# Minibinder design against a Microbispora rosea NTF2 family protein

Target, a nuclear transport factor 2 (NTF2) family protein from Microbispora rosea: MTTDNGSTDNGSIVRQALAALIATGDVDALASSLSDDFVHHRPDGTRTKADWLADVRAALVPLAGMQVEIRHLLADGDHVMMHSRRRLPGAGPEIAVVDIWRLDDGLIAEAWEIIEPVAEATGHLTWWEPAREGGLG

Starting binder, 80 residues: SETEELAEEVEELFEYLKERLEEIDESEIPEEEYEELKEYYKNLKKILEKAKKAPGFKEHGYLALLYIRIALREIKRRLQ

In silico complex, binder last:
């Protein structure tokens, strides 16, 4: 008999929290999966639990219909990595999103997120250029 | 705030793209691509209007604004 020990299945915890949010916009269920001291990082800043959840809630209506495809979800110890592709048809490019979640005692305690637009090959190289006078020569 | 700064950048991008779409000559871009970019612009404007209606937009609109900026930058790239 296989016994499901929820405290050690961190990948399932993350998958379930995101599935509830994606399927029904259930931000309260998401909040229940987070530790009280949860923090969320992007390269441009950090959000507290309360601020991040408020950002998520404020995005539900304007980004309704966002298609999310999980490409990879990998769990190792206390960390879960998720690579997803997200798209609002007719409103912009597909984006690639990498989320790294650290869990503590079955709750999501910390997250890091990197977002990159998925552009055509030539467009990707162009937007990365650092110089304004002729680029990298 | 970060959210207010992002909102200003988004508004500037919308204004720039409005002018660019009005000024671009039909010979500079295929008609199908032009119509696609106009539709993207229109839909992103609707998304911004929905975001502005959410309570606390000035403090908490960051995630929606981030997506809008990414998409507007792609339109800009394709019009160059």
């Amino acid at each position: 008999m296989t016994t499901d020990n929820g405290s050690t299945d961190n990948g399932s915890i993350v998958r379930q929290a995101l599935a509830a949010l994606i399927a029904t916009g259930d931000v309260d269920a998401l909040a229940s999966s987070l530790s009280d001291d949860f923090v969320h990082h992007r390269p441009d800043g950090t959000r507290t639990k309360a601020d991040w959840l408020a950002d998520v809630r404020a995005a539900l209506v304007p980004l309704a219909g966002m298609q999310v495809e999980i490409r990879h979800l990998l769990a190792d110890g206390d960390h879960v990595m998720m690579h997803s592709r997200r798209r609002l048809p007719g409103a912009g490019p597909e984006i690639a999103v990498v989320d790294i979640w650290r869990l503590d005692d079955g709750l999501i305690a910390e997250a890091w997120e990197i977002i990159e637009p998925v552009a055509e090959a030539t467009g990707h190289l162009t937007w990365w250029e650092p110089a304004r006078e002729g680029g990298l020569g | 705030s970060e959210t207010e700064e992002l909102a200003e950048e988004v508004e500037e991008l919308f204004e720039y793209l409005k002018e660019r779409l009005e000024e671009i000559d039909e010979s500079e871009i295929p008609e199908e691509e032009y119509e696609e970019l106009k539709e993207y612009y229109k839909n992103l404007k609707k998304i911004l209007e929905k975001a502005k209606k959410a309570p606390g937009f000035k403090e908490h609109g960051y995630l929606a604004l981030l997506y809008i900026r990414i998409a507007l930058r792609e339109i800009k790239r394709r019009l160059q």

The site combined a helical stretch of the target (A54 to A59), the loop after it (P62, L63, M66), a second loop (L88 to P93), strand residues I115 and P117, and a charged patch (R42, D44, R47). The binder met it mainly with helices 2 and 3. Nothing was tested in an assay: all structures and effects on binding are a model's predictions. Each variant was built on the best design so far, called the incumbent.

## Helix 3 and the target's P93 loop

The first variant combined E33L and E74W. Binder E33, in helix 2, had no lasting contact with the target, while E74, in helix 3, lay against target P93. The model suggested that the pair left affinity far lower than in the starting design. The variant could not be placed reliably on the target. A bulky indole may fit poorly beside P93, but this pair could not separate the two substitutions.

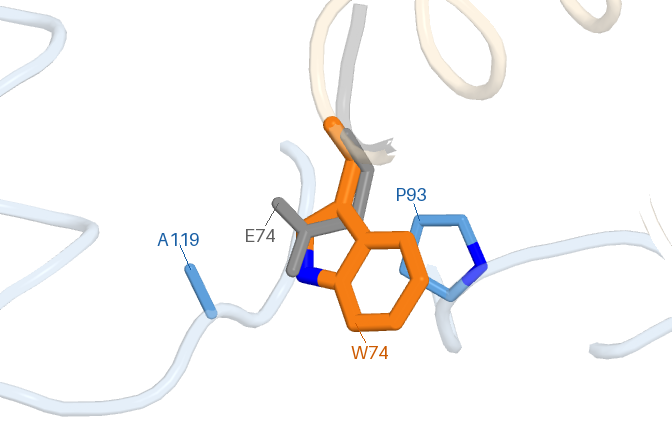
E74W near target P93 and A119, designs superimposed, with the old side chain gray, the new one orange and target residues blue. Throughout, dashed lines are the polar contacts of just the one model drawn; the discussion ignores those that don't recur across predictions.

A54V and A71L enlarged two binder alanines. Position 54, in a loop, had only grazed target A58, and position 71, in helix 3, had hardly reached target A91, G92 and P93. Next to the incumbent, this variant was predicted to bind better, and both substitutions were carried forward. V54 now rested on target A58 and L71 on target G92 and I95, while binder N43 gained contact with target A91. The larger nonpolar side chains probably filled space that the alanines had left empty.

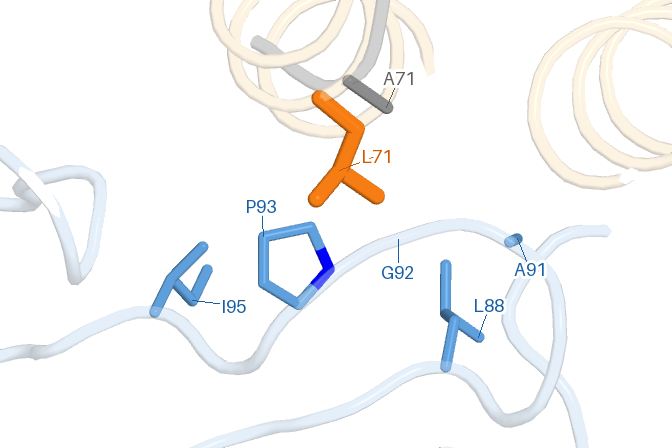
A71L with target L88, A91, G92, P93 and I95.

H60N was then paired with E74W, replacing the binder histidine that touched target A54 and the glutamate beside target P93. In the predictions, this set fell far short of the incumbent. No dependable binding position emerged. Tryptophan at 74 was common to both poorly placed variants, which made it the likelier cause.

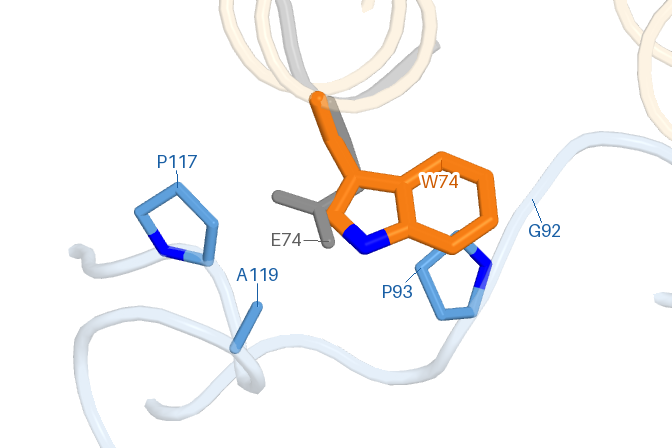
E74W near target G92, P93, P117 and A119, with the designs superimposed.

L71A restored the binder's original alanine in place of the leucine that met target G92 and I95. Its computed effect on binding was detrimental. A71 only brushed the target loop, and binder Y67 gained target L88 but lost target I115 and a hydrogen bond to R86. This isolated a contribution from L71, which may have both filled space and helped position Y67. It did not establish what V54 added.

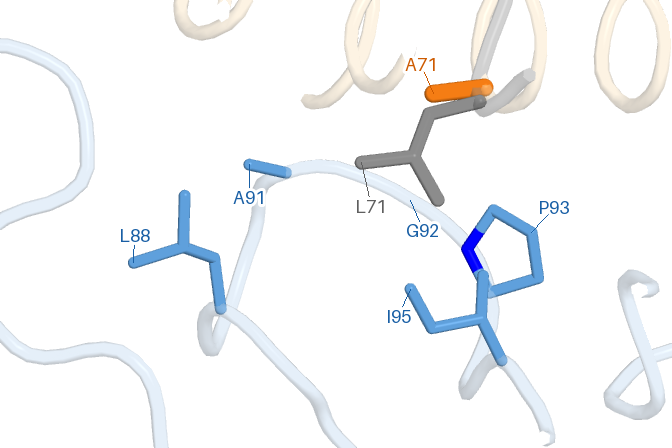
L71A with target L88, A91, G92, P93 and I95.

## The middle of the interface

V54N and L63F changed the binder valine on target A58 and the helix 3 leucine that sat against target D55, V56 and A59. Computed against the incumbent, the outcome was strongly negative for binding. The binder docked differently, with N54 making no consistent contact and F63 lying on target V98, I100, W112 and I114. The ring may have been too large for the leucine's place, though the polar asparagine could also have contributed.

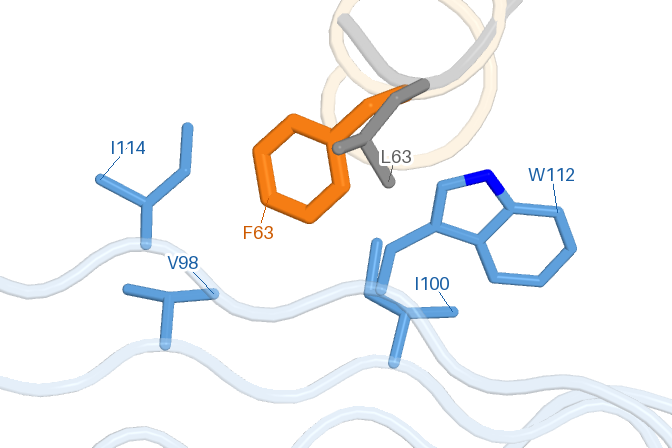
L63F with target V98, I100, W112 and I114, the two binders superimposed.

H60N was next made alone, at the binder position touching target A54. The model suggested that it left affinity about where it was, and the incumbent was kept. N60 still touched target A54, so a smaller polar side chain could apparently supply this contact. That pointed further toward E74W as the main problem in the earlier H60N, E74W pair.

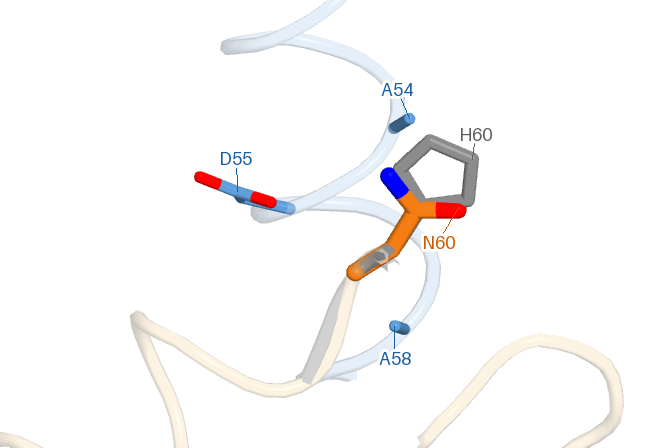
H60N with target A54, D55 and A58.

Y67L replaced a binder tyrosine that lay among target L63, M66, I95 and I115 and hydrogen-bonded to target R86. The variant was expected to bind worse than the incumbent. Of those partners, L67 kept only target L63. Leucine suits a nonpolar pocket chemically, but it probably lacked the reach to span this one, and its side chain cannot form a hydrogen bond.

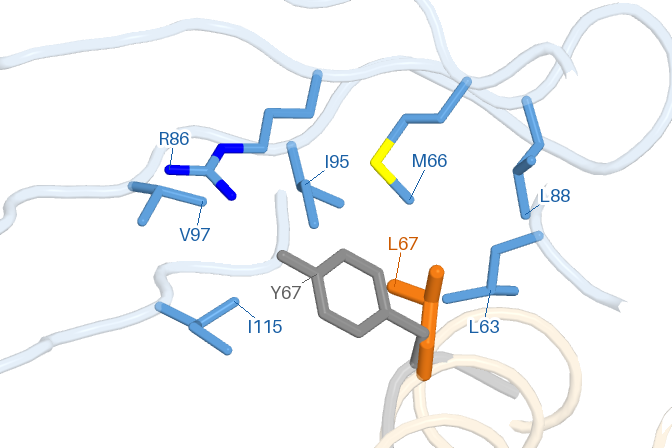
Y67L with target L63, M66, R86, L88, I95, V97 and I115.

## The charged patch and the edges of the site

T3D put an acid in binder helix 1, where the threonine had made only glancing contact with target R47. In the model, the variant trailed the incumbent by a wide margin. Its position on the target was uncertain. An aspartate near an arginine might seem attractive, and the old contact did not explain so large a loss.

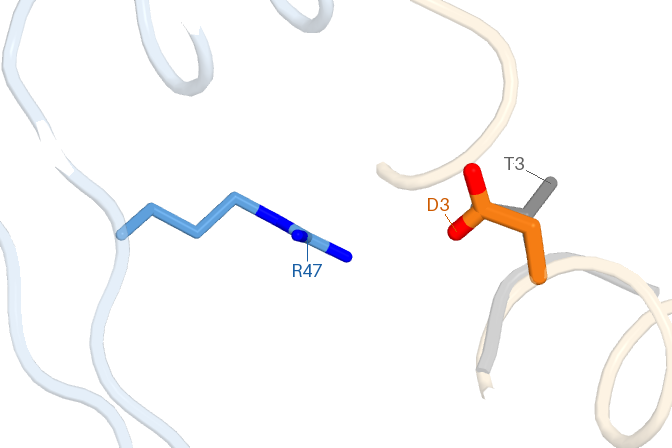
T3D near target R47, with the designs superimposed.

V54N and E74R altered opposite ends of the binder's contact surface, the valine on target A58 and the glutamate on target P93. Their predicted effect on binding was severely detrimental. The model found no convincing arrangement for the complex. Either the loss of a nonpolar contact at 54 or the charge reversal at 74 could have been responsible.

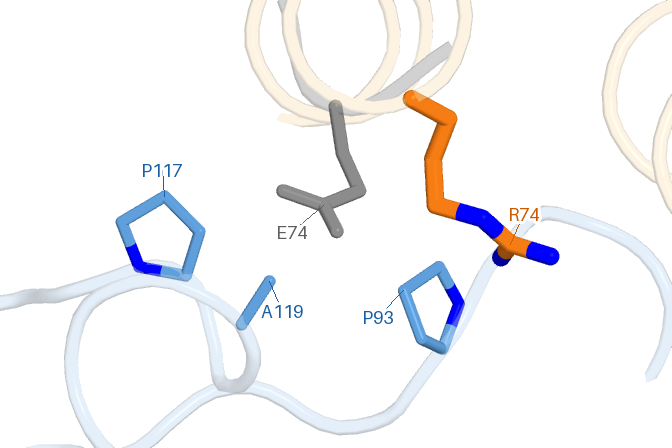
E74R near target P93, P117 and A119, with the designs superimposed.

A51W and H60W introduced tryptophans where the binder's helix 2 alanine had touched target P62 and its histidine had touched target A54. Relative to the incumbent, the computed outcome was heavily negative. This variant also lacked a trustworthy placement. Alanine reaches a partner only at close range, so position 51 probably had little room for an indole, although crowding at 60 was also possible.

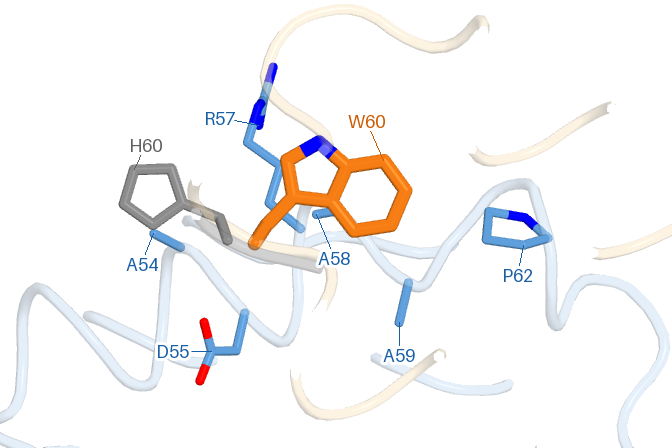
H60W near target A54, D55, R57, A58, A59 and P62, with the designs superimposed.

Y62I removed the helix 3 tyrosine that hydrogen-bonded to target D44 and leaned on target R47. The model suggested that this left affinity much lower than before. The binder no longer settled into a well-defined position. Isoleucine has neither a flat ring to lay against an arginine nor a hydroxyl to offer an aspartate, which plausibly accounted for the loss.

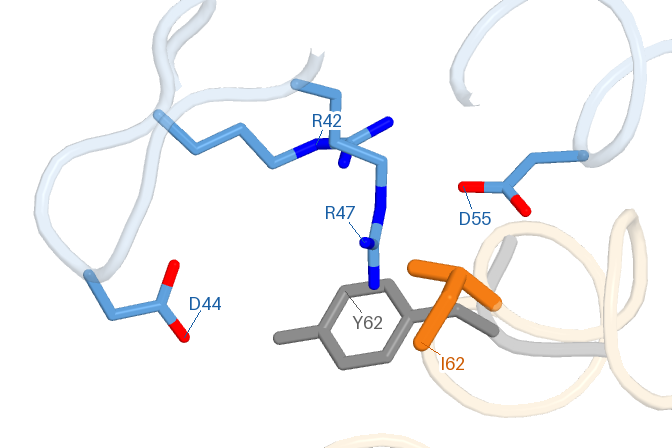
Y62I near target R42, D44, R47 and D55, with the designs superimposed.

Y62D exchanged the same binder tyrosine, the partner of target D44 and R47, for a short acid. Next to the incumbent, this variant was predicted to bind far worse. D62 held no persistent contact, the salt bridge from binder E2 to target R47 disappeared, and binder N43 and K50 lost target A91 and P62, respectively. Like isoleucine, aspartate lacked the tyrosine's ring and reach, and it may also have been repelled by target D44.

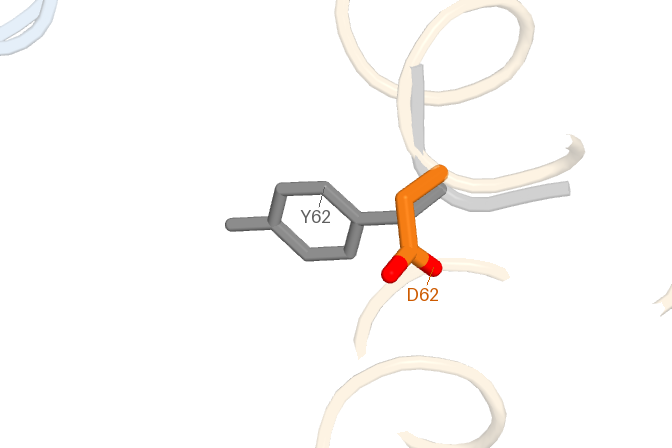
Y62D with the two binders superimposed and no target residue near enough to draw.

Y62F and Y67F removed the hydroxyls from two binder tyrosines, the first engaged with target D44 and R47, the second with target R86 and the pocket around M66. As modelled, the set underperformed the incumbent. F62 stayed on target R47 and F67 on target L63, M66 and I95, but both hydrogen bonds were gone, as was the contact with target I115. Elsewhere, binder N43 lost its packing against target G90 and A91, binder K50 lost target P62, and binder E2 came near the like-charged target D44, while binder L71 gained target L88 and A91.

The decline was milder than with Y62I or Y62D, suggesting that the ring at 62 did much of the work. At least one hydroxyl appeared to matter, but the pair could not show which.

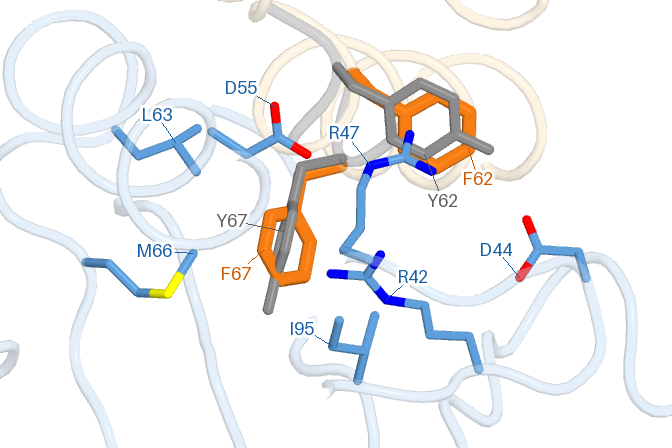
Y62F and Y67F with target R42, D44, R47, D55, L63, M66 and I95.

## Nonpolar contacts and the binder's periphery

Y40L replaced the helix 2 tyrosine that covered target G90, A91 and G92. The computed effect on binding was highly unfavorable. No reliable docking position was found. Glycine and alanine leave a loop's backbone exposed, and a broad, flat ring probably covered that surface better than a branched leucine could.

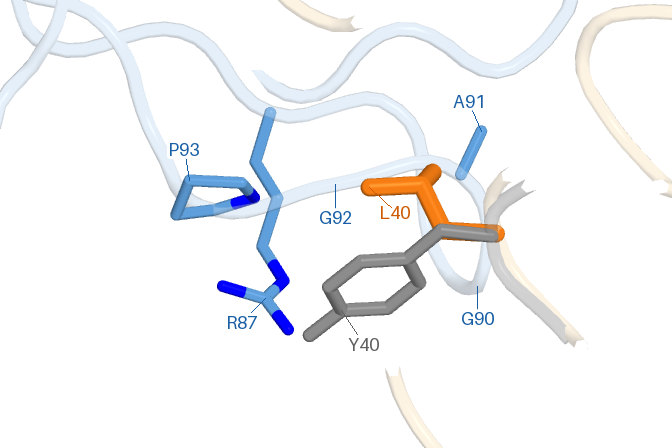
Y40L near target R87, G90, A91, G92 and P93, with the designs superimposed.

L63A shortened the binder leucine seated against target D55, V56 and A59. Compared with the incumbent, the predicted outcome was sharply negative. The binder took up a different position, with A63 touching target W112. The variant containing L63F had also moved, so leucine's size and shape appeared to help hold the binder in register on the target helix.

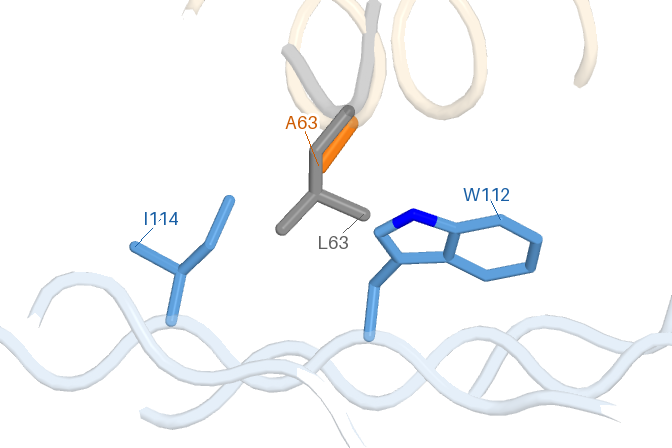
L63A with target W112 and I114, the two binders superimposed.

L71K placed a charge at the binder position that contacted target G92 and I95. The model put the resulting affinity far below the incumbent's. K71 kept target G92 and hydrogen-bonded to the backbone of target A91 and P93, but no longer met I95. Binder Y67 lost target R86 and I115 while gaining L88, binder N43 lost target A91, and binder E74 gained target A119.

The new hydrogen bonds probably did not repay the cost of partly burying a charge and disturbing Y67. Alanine at 71 had shifted Y67 in the same way, supporting the idea that leucine helped organize its neighbor.

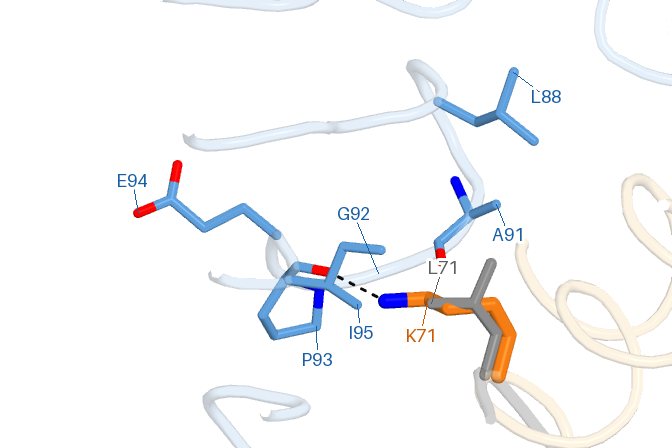
L71K with target L88, A91, G92, P93, E94 and I95.

S27E changed a binder loop serine that had no regular contact with the target. The variant was predicted to bind better than the incumbent, and the substitution was carried forward. E27 did not engage the target either, so the contacts offered no explanation. An effect on the binder's own loop or overall charge was possible.

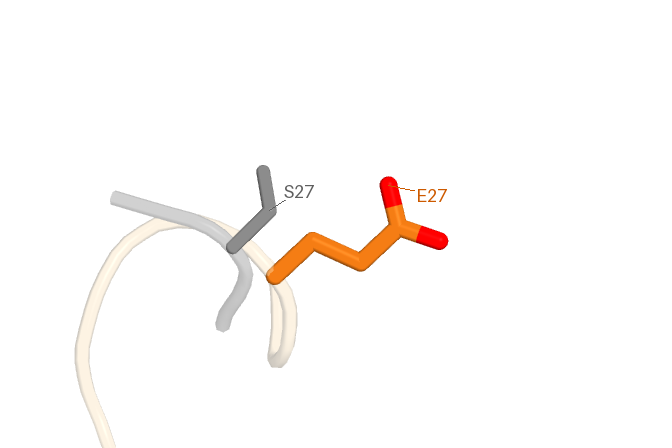
S27E, with no target residue near enough to draw.

H60N was made again, now alongside E27, replacing the binder histidine on target A54. This time the computed result fell below the incumbent, and H60 was retained. N60 still touched target A54, and the contacts did not reveal why the result differed from before. Asparagine was at best an even exchange for histidine.

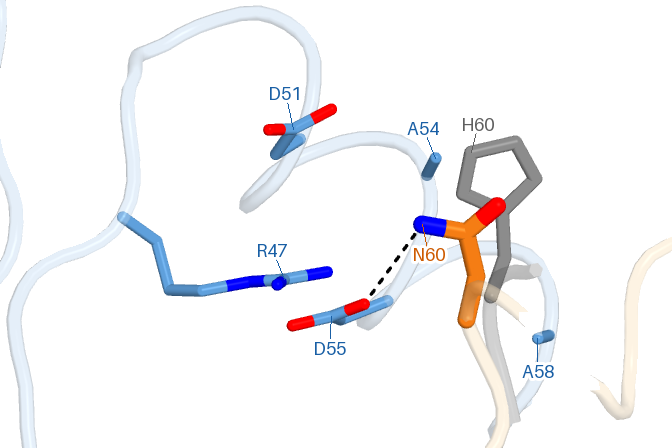
H60N with target R47, D51, A54, D55 and A58.

## What the target favored

The best design carried S27E, A54V and A71L. It was predicted to bind far better than the starting design, with a confidently modelled interface.

Final binder: SETEELAEEVEELFEYLKERLEEIDEEEIPEEEYEELKEYYKNLKKILEKAKKVPGFKEHGYLALLYIRILLREIKRRLQ

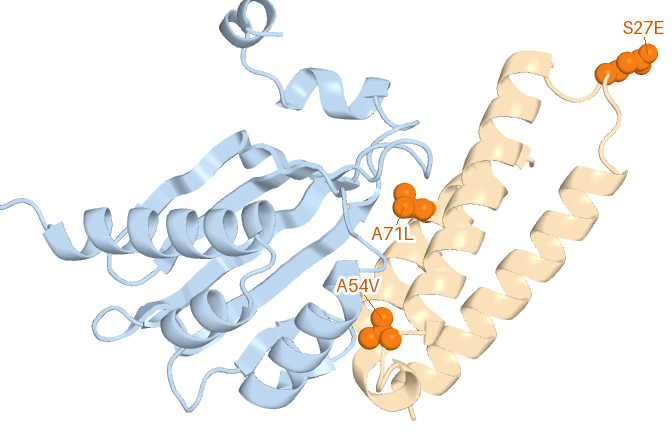
The whole final complex, with the target pale blue, the binder pale orange and side chains that differ from the start as orange spheres.

The predictions favored an interface built around binder helix 3. Position 62 preferred a tyrosine able to lie on target R47 and hydrogen-bond to D44. Position 63 preferred leucine against target D55, V56 and A59. Position 67 did best with a tyrosine spanning the nonpolar pocket and reaching target R86, and position 71 with leucine beside target G92. In helix 2, Y40 supplied a flat cover for the target's G90 to G92 loop.

The evidence was less direct for valine at binder position 54, alanine at 51 and glutamate at 74, since each was changed only in combination. Histidine was the safer choice at 60, and glutamate at 27 helped for reasons the contacts did not show.

The predictions argued against replacing the binder's interface tyrosines with non-aromatic residues, shrinking L63 or L71, putting lysine at 71 or aspartate at 3, and, more tentatively, adding large side chains at 51, 60, 63 or 74. Overall, they favored keeping the aromatic anchors and filling the remaining gaps with medium-sized nonpolar side chains.